# Nanobody mutations against a BolA protein

The target is a BolA protein from Alphaproteobacteria: MTQSDNSPTVPVNAPQTGDRKTRIARILEQDLQPEILRIEDESHRHAGHGGWREGGETHYDIVVVASAFTGKSRIDRQRHINALLAEEFNTGLHALALTTLTPAEAAERGIA

The starting nanobody, numbered sequentially like the target: QVQLVESGGGLVQVGGSLRLSCVVSGSTLIYRAMGWYRQAPGKRREMVADIIGEDITDYAGSVKGRFTISRDNAKKTSYLQMNNVKPEDTGVYYCRLGFGPAYWGQGTQVTVSS

Computed backbone of the complex, before any changes:
Amino acid sequence: MTQSDNSPTVPVNAPQTGDRKTRIARILEQDLQPEILRIEDESHRHAGHGGWREGGETHYDIVVVASAFTGKSRIDRQRHINALLAEEFNTGLHALALTTLTPAEAAERGIA
Amino acid sequence: QVQLVESGGGLVQVGGSLRLSCVVSGSTLIYRAMGWYRQAPGKRREMVADIIGEDITDYAGSVKGRFTISRDNAKKTSYLQMNNVKPEDTGVYYCRLGFGPAYWGQGTQVTVSS
């Protein structure tokens, strides 16, 4: 008997459990399979500004390096990520500062 | 082709500590998510901990604050540090690489004795 499909299933539409950083990481990893993924909650830098709320989880700085961005403009890359994270925006995500690069672009900038 | 080998399981007393290791061979999946899952007899396999990217971690509520997942990409190894273990932590622990497709190890038994 093969047991290759006996894995526990993480539901594709999992409830909003865990913190927002880890949910974003799972979504981006699954869709983009990035070579570099860094996510930082920067909400503390925006305390008292519009969109901020107590408890944070409203402002994120994200660096994504993925070959999936090849041939896509910066605007299209941002639209793609915003669409992936639509539910997070519906539940309190206010702003993203995105760095979206192909591996070639990252190499040119000394990031990878 | 891709193989995951867990080690470090065994018998541990309640309140004790144990460290599991998972070595990946046969492929270079340098930054793919890794995780640890466990299965007690008669129960479904459940998530214990995931590490995504370099250091983004997530834990089951039942282990948060007691277990720590980490990785060493140069050694292609994931670690699960299990502290303050409880009888409920008894089970077979499986290493996971990737979310889709996922690769699984054969498992290592952890038994918590009173």

All structures and effects here come from computer prediction, and none has been confirmed by experiment.

## CDR1 and the target's Glu29

The first candidate carries R32S. In the starting nanobody, our initial template, Arg32 forms a salt bridge with Glu29 on a target helix. The mutation is predicted to impair binding, and no reliable pose emerges. Serine is short and neutral, so the lost charge pair may be the cost in this template.

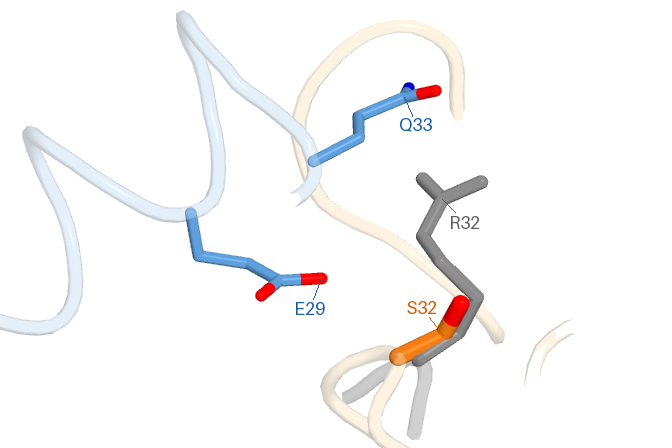
R32S near the target's Glu29 and Gln33, with the old side chain in gray, the new one in orange and target residues in blue. The close-ups each come from a single predicted structure, whose polar contacts are dashed; the text follows the consensus of the predictions, so the two can differ.

Next door, A33N replaces an alanine that rests against the target's Glu29 and hydrogen-bonds to it through the backbone. This is predicted to impair binding severely. The pose becomes uncertain, perhaps because asparagine needs more room than this close approach allows.

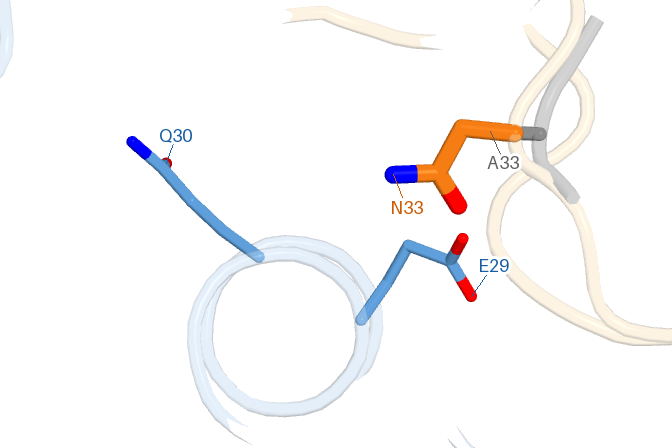
A33N laid onto the template's pose, near the target's Glu29 and Gln30.

## CDR2 and CDR1 around the target helix

Ile56 in CDR2 nestles among the target's Lys21, Thr22 and Ala25 on the helix and Ile39 on a strand. With I56R, predicted binding drops sharply and the nanobody finds no convincing placement. A long, charged side chain probably fits this snug site poorly, especially beside a lysine.

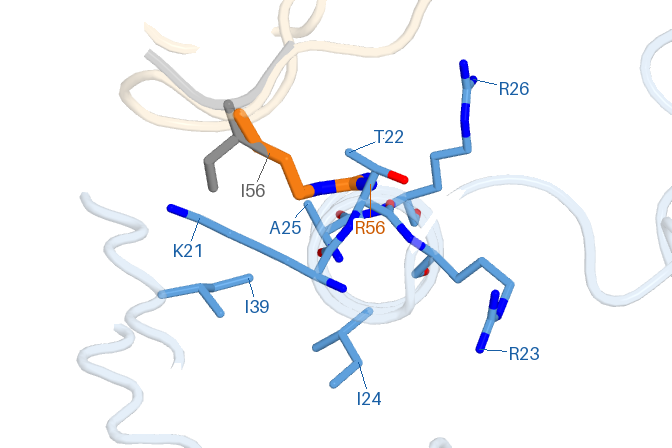
I56R laid onto the template's pose, among the target's Lys21, Thr22, Ala25 and Ile39.

D58N removes the charge from an aspartate that touches the target's Thr22 and forms a salt bridge with its Arg26. The change is predicted to impair binding, leaving the pose in doubt. Asparagine is almost the same size as aspartate, which points to charge as the useful property.

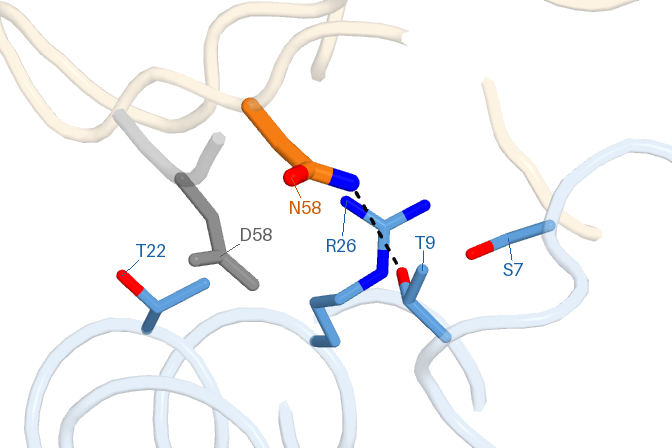
D58N beside the target's Thr22 and Arg26.

Back in CDR1, R32D puts an acid in place of the arginine paired with the target's Glu29. A large loss of binding is predicted, with no trustworthy pose. Serine only removed the attraction, whereas aspartate may also repel the glutamate.

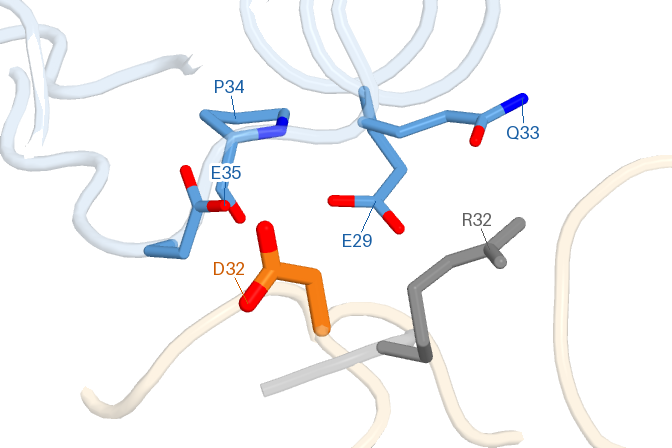
R32D laid onto the template's pose, near the target's Glu29, Gln33, Pro34 and Glu35.

I56L swaps isoleucine for its isomer at the site lined by the target's Lys21, Thr22, Ala25 and Ile39. It is predicted to impair binding greatly, and the complex cannot be placed with confidence. Leucine is similarly hydrophobic but branches one carbon farther out. Taken with the arginine result, this suggests that the site is particular about shape.

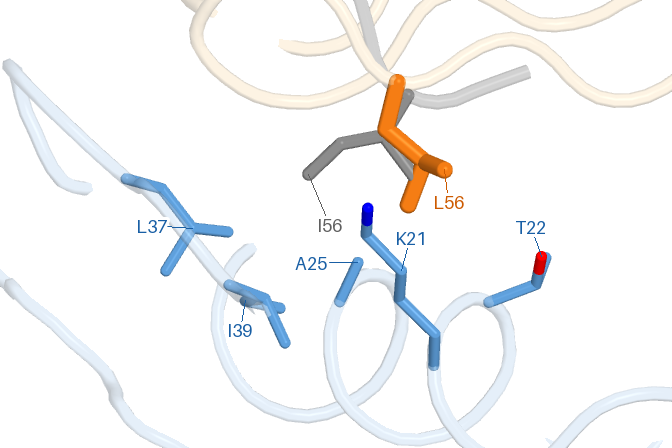
I56L among the target's Lys21, Thr22, Ala25, Leu37 and Ile39.

## Contacts across the three loops

Y31F takes the hydroxyl off a CDR1 tyrosine that leans on the target's Glu35. Predicted binding stays about the same, so the template is unchanged. Phe31 makes no consistent contact, but the pose shifts and the backbone of the nanobody's Gly100 gains a hydrogen bond to the target's Gln33. The loss and the gain may offset each other.

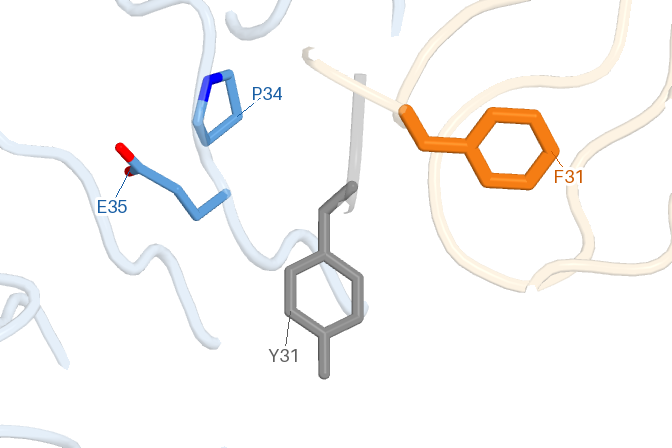
Y31F near the target's Pro34 and Glu35.

The next candidate combines I52T and G100N. Ile52 in CDR2 lies across the target's Ala25, Arg26 and Glu29, while Gly100 in CDR3 only grazes its Gln33. Together the mutations are predicted to impair binding, and no dependable pose results. Threonine may cover the helix less well, or asparagine may constrain the loop; this pair cannot tell us which.

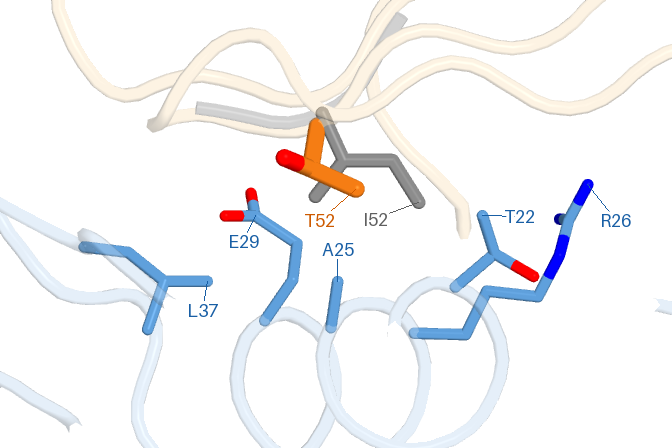
I52T, from the candidate also carrying G100N, laid onto the template's pose near the target's Ala25, Arg26 and Glu29.

In CDR3, F99R exchanges a ring that sits against the target's Arg26 and Glu29 for a positive charge. It is predicted to leave binding essentially unchanged and is not kept. The nanobody adopts a different pose, with Arg99 forming a salt bridge to the target's Glu29 and touching Gln33. It also hydrogen-bonds to the backbone of the target's Pro34 and, through its own backbone, to Glu35. These polar contacts seem to replace the old arrangement without bettering it.

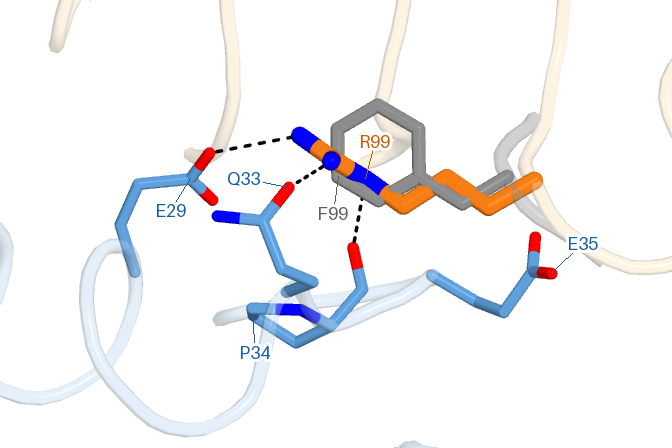
F99R with the old binder laid onto the new pose, near the target's Glu29, Gln33, Pro34 and Glu35.

R32T and G53Y arrive together, replacing the arginine that pairs with the target's Glu29 and a CDR2 glycine that just brushes its Leu37. The candidate is predicted to impair binding heavily, and its placement is unresolved. Losing the salt bridge and crowding the target strand with a ring are both plausible causes, but their effects cannot be separated.

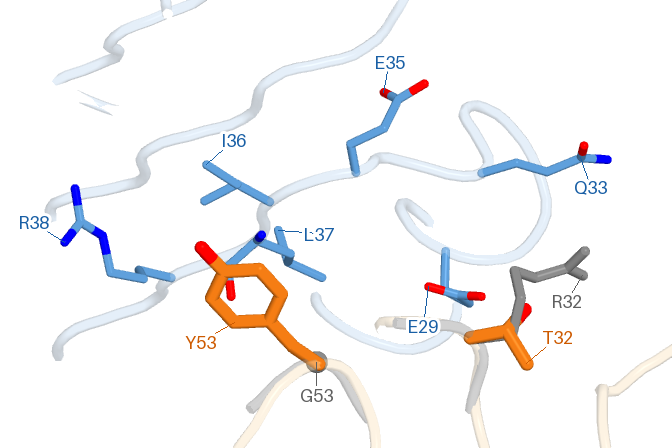
R32T and G53Y laid onto the template's pose, near the target's Glu29, Gln33 and Leu37.

## CDR2 between helix and strand

I52M gives a longer, unbranched side chain to the position that covers the target's Ala25, Arg26 and Glu29. This mutation is predicted to improve binding, and the candidate becomes the template. Met52 touches the same residues, but the pose shifts and the backbone of the nanobody's Gly53 now hydrogen-bonds to Glu29. Flexible methionine may mold to the carbon-rich stems of the charged side chains, letting the loop settle against the helix.

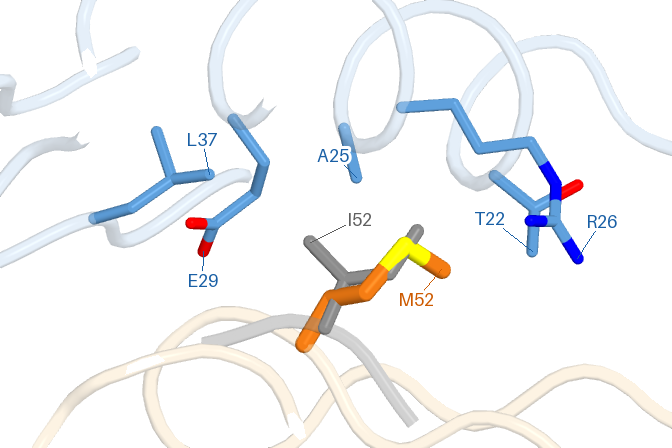
I52M beside the target's Thr22, Ala25, Arg26, Glu29 and Leu37.

In this template, Glu54 makes a backbone-to-backbone hydrogen bond with the target's Leu37, and it both lies against the target's Arg38 and forms a salt bridge with it. Shortening it by one carbon with E54D is predicted to impair binding badly. No credible pose remains. Since the charge is preserved, the likely problem is reach, or a change in the loop's backbone preferences.

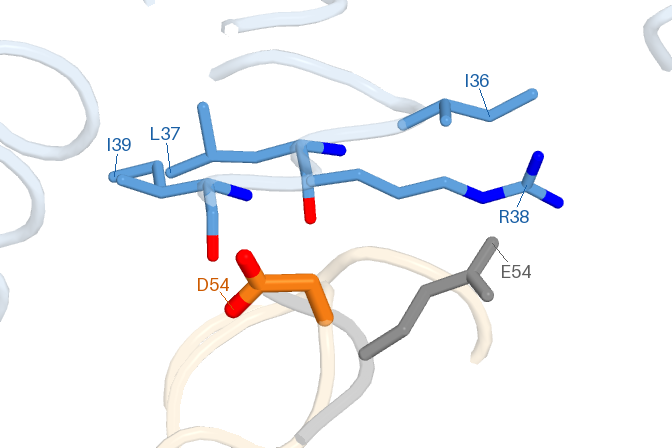
E54D laid onto the template's pose, along the target's Ile36, Leu37, Arg38 and Ile39.

## CDR3 and CDR1 at the end of the helix

F99L trades an aromatic ring, which now rests on the target's Glu29 and Gln30, for a smaller aliphatic group. Binding is predicted to improve, and Leu99 joins Met52 in the template. The pose shifts, yet leucine keeps the same partners, so the contacts alone do not explain the gain. It may simply fit the helix surface more comfortably.

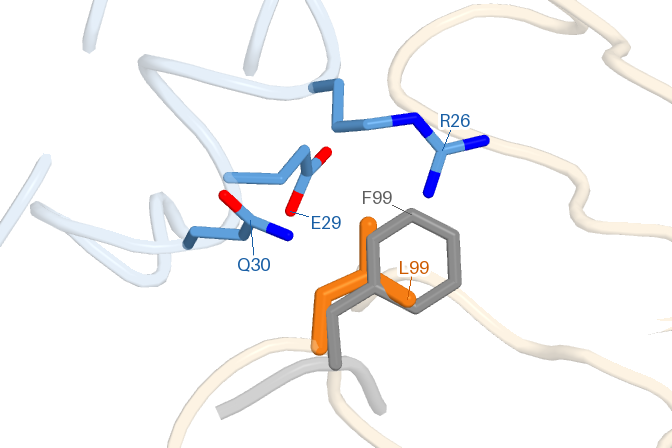
F99L near the target's Arg26, Glu29 and Gln30.

Y31F and R32S now return as a pair. In the current template, Tyr31 only skims the target's Glu35, and Arg32 has lost its salt bridge and merely brushes Gln33 and Pro34. The pair is predicted to improve binding, and both mutations are carried forward.

As the pose shifts, Ser32 hydrogen-bonds to the target's Glu29, bonds to the Pro34 backbone through both its side chain and its own backbone, and nestles against Ile36. Phe31 lightly touches the target's Gln33, Pro34 and Glu35, and the nanobody's Ile30 gains contact with Glu35. With the salt bridge already gone, a small polar residue probably costs little and lets CDR1 draw closer. Neither mutation is tried alone on this template, so the credit belongs to the pair.

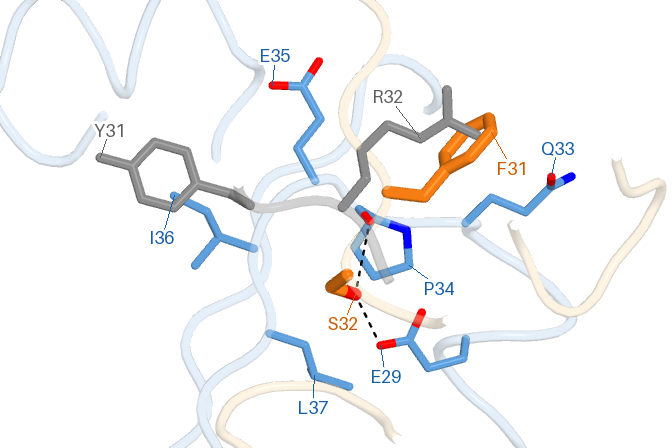
R32S and Y31F near the target's Glu29, Gln33, Pro34, Glu35 and Ile36.

A33G deletes the methyl group that rests on the target's Glu29. The prediction shows little change in binding, and alanine stays. In a shifted pose, Gly33 makes a backbone hydrogen bond to Glu29, while the nanobody's Leu99 loses touch with the target's Gln30. Given the earlier asparagine result, smallness seems to be what counts here.

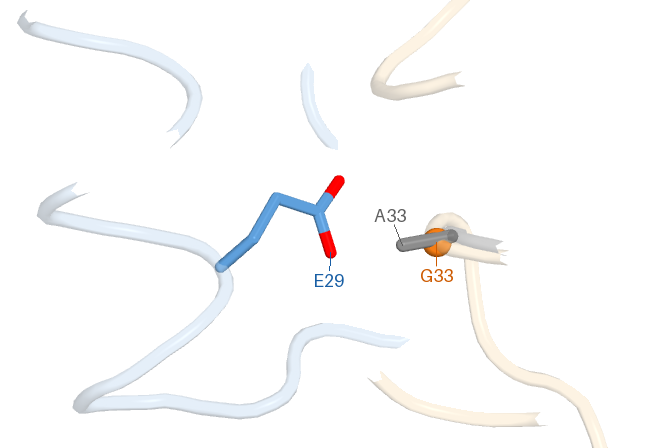
A33G beside the target's Glu29.

The following candidate pairs L99F with G100L in CDR3. Leu99 contacts the target's Glu29 and Gln30, and Gly100 makes only glancing contact with those residues and Gln33. The combination is predicted to impair binding substantially. Phe99 keeps the same partners and Leu100 adds a backbone hydrogen bond to Gln33, so the contacts do not account for the loss. Undoing F99L may contribute, as may giving up glycine's flexibility.

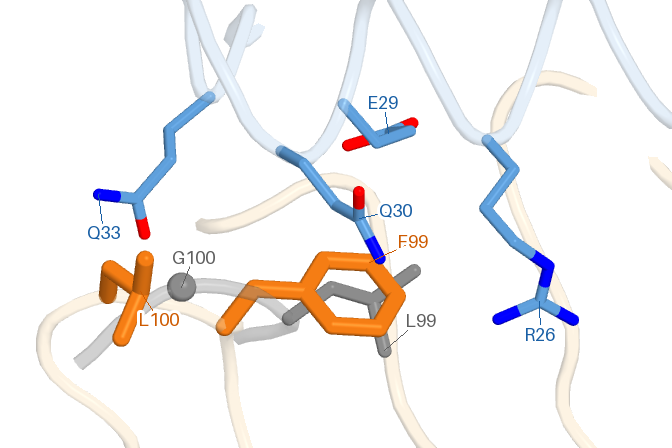
L99F and G100L with the old binder laid onto the new pose, near the target's Arg26, Glu29, Gln30 and Gln33.

## The far end of CDR2

Y59F removes the hydroxyl from a tyrosine that has no lasting contact with the target. It is predicted to make no real difference to binding, and the template stands. Phe59 also stays clear of the target, suggesting that the hydroxyl contributes little to the interface.

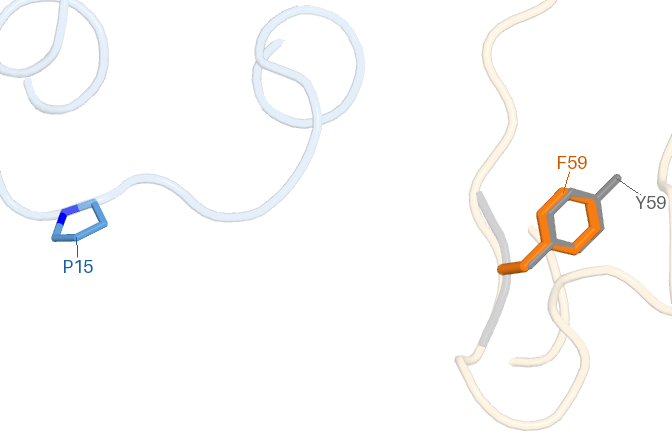
Y59F with the target's Pro15.

D58N comes up again on the current template, where Asp58 still touches the target's Thr22 and pairs with Arg26. It is predicted to impair binding strongly, and the pose is again unreliable. Losses on two different templates support the idea that this negative charge helps anchor the nanobody.

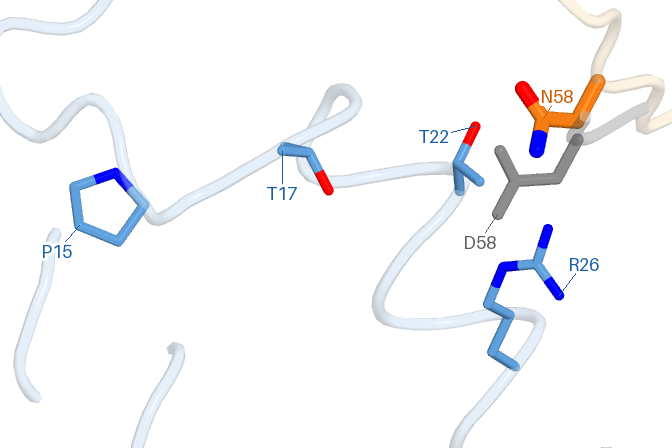
D58N near the target's Pro15, Thr17, Thr22 and Arg26.

## What this target wants from a binder

The best design carries Y31F, R32S, I52M and F99L. It is predicted to bind far better than the starting nanobody, with moderate confidence in the modelled interface.

Its sequence is: QVQLVESGGGLVQVGGSLRLSCVVSGSTLIFSAMGWYRQAPGKRREMVADIMGEDITDYAGSVKGRFTISRDNAKKTSYLQMNNVKPEDTGVYYCRLGLGPAYWGQGTQVTVSS

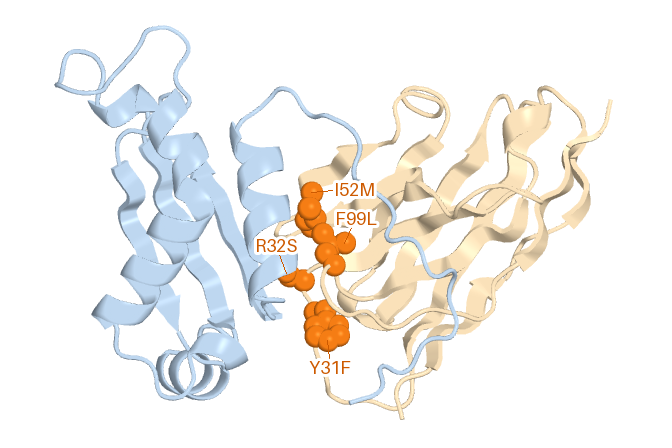
The final complex, with the target in pale blue, the nanobody in pale orange and the side chains that differ from the start as orange spheres.

The predictions favor a binder that covers the target helix from Lys21 to Gln30 and reaches the neighboring strand. The target's Arg26 is met by two acids on the nanobody, Asp50 and Asp58, although only Asp58 is tested. Beside them, the preferred packing residues are isoleucine at binder position 56, methionine at 52 and leucine at 99.

Around the target's Glu29, the predictions favor small residues and hydrogen bonds. The binder's position 33 accepts alanine or glycine, and Gly53 contributes through its backbone. Ser32 links the target's Glu29 and Pro34, but is favored only alongside Phe31 with Met52 and Leu99 in place. Along the strand, the binder's Ile30 meets the target's Glu35, and a full-length glutamate at 54 is preferred against Leu37 and Arg38.

The changes to avoid, according to the predictions, are neutralizing Asp58, shortening Glu54, reshaping Ile56, enlarging Ala33 and placing an acid at binder position 32. Gly53 and Gly100 are safest left alone, though their replacements appear only in pairs. Even chemically conservative swaps can carry a large predicted cost against this target, and a mutation's effect can depend on the residues around it.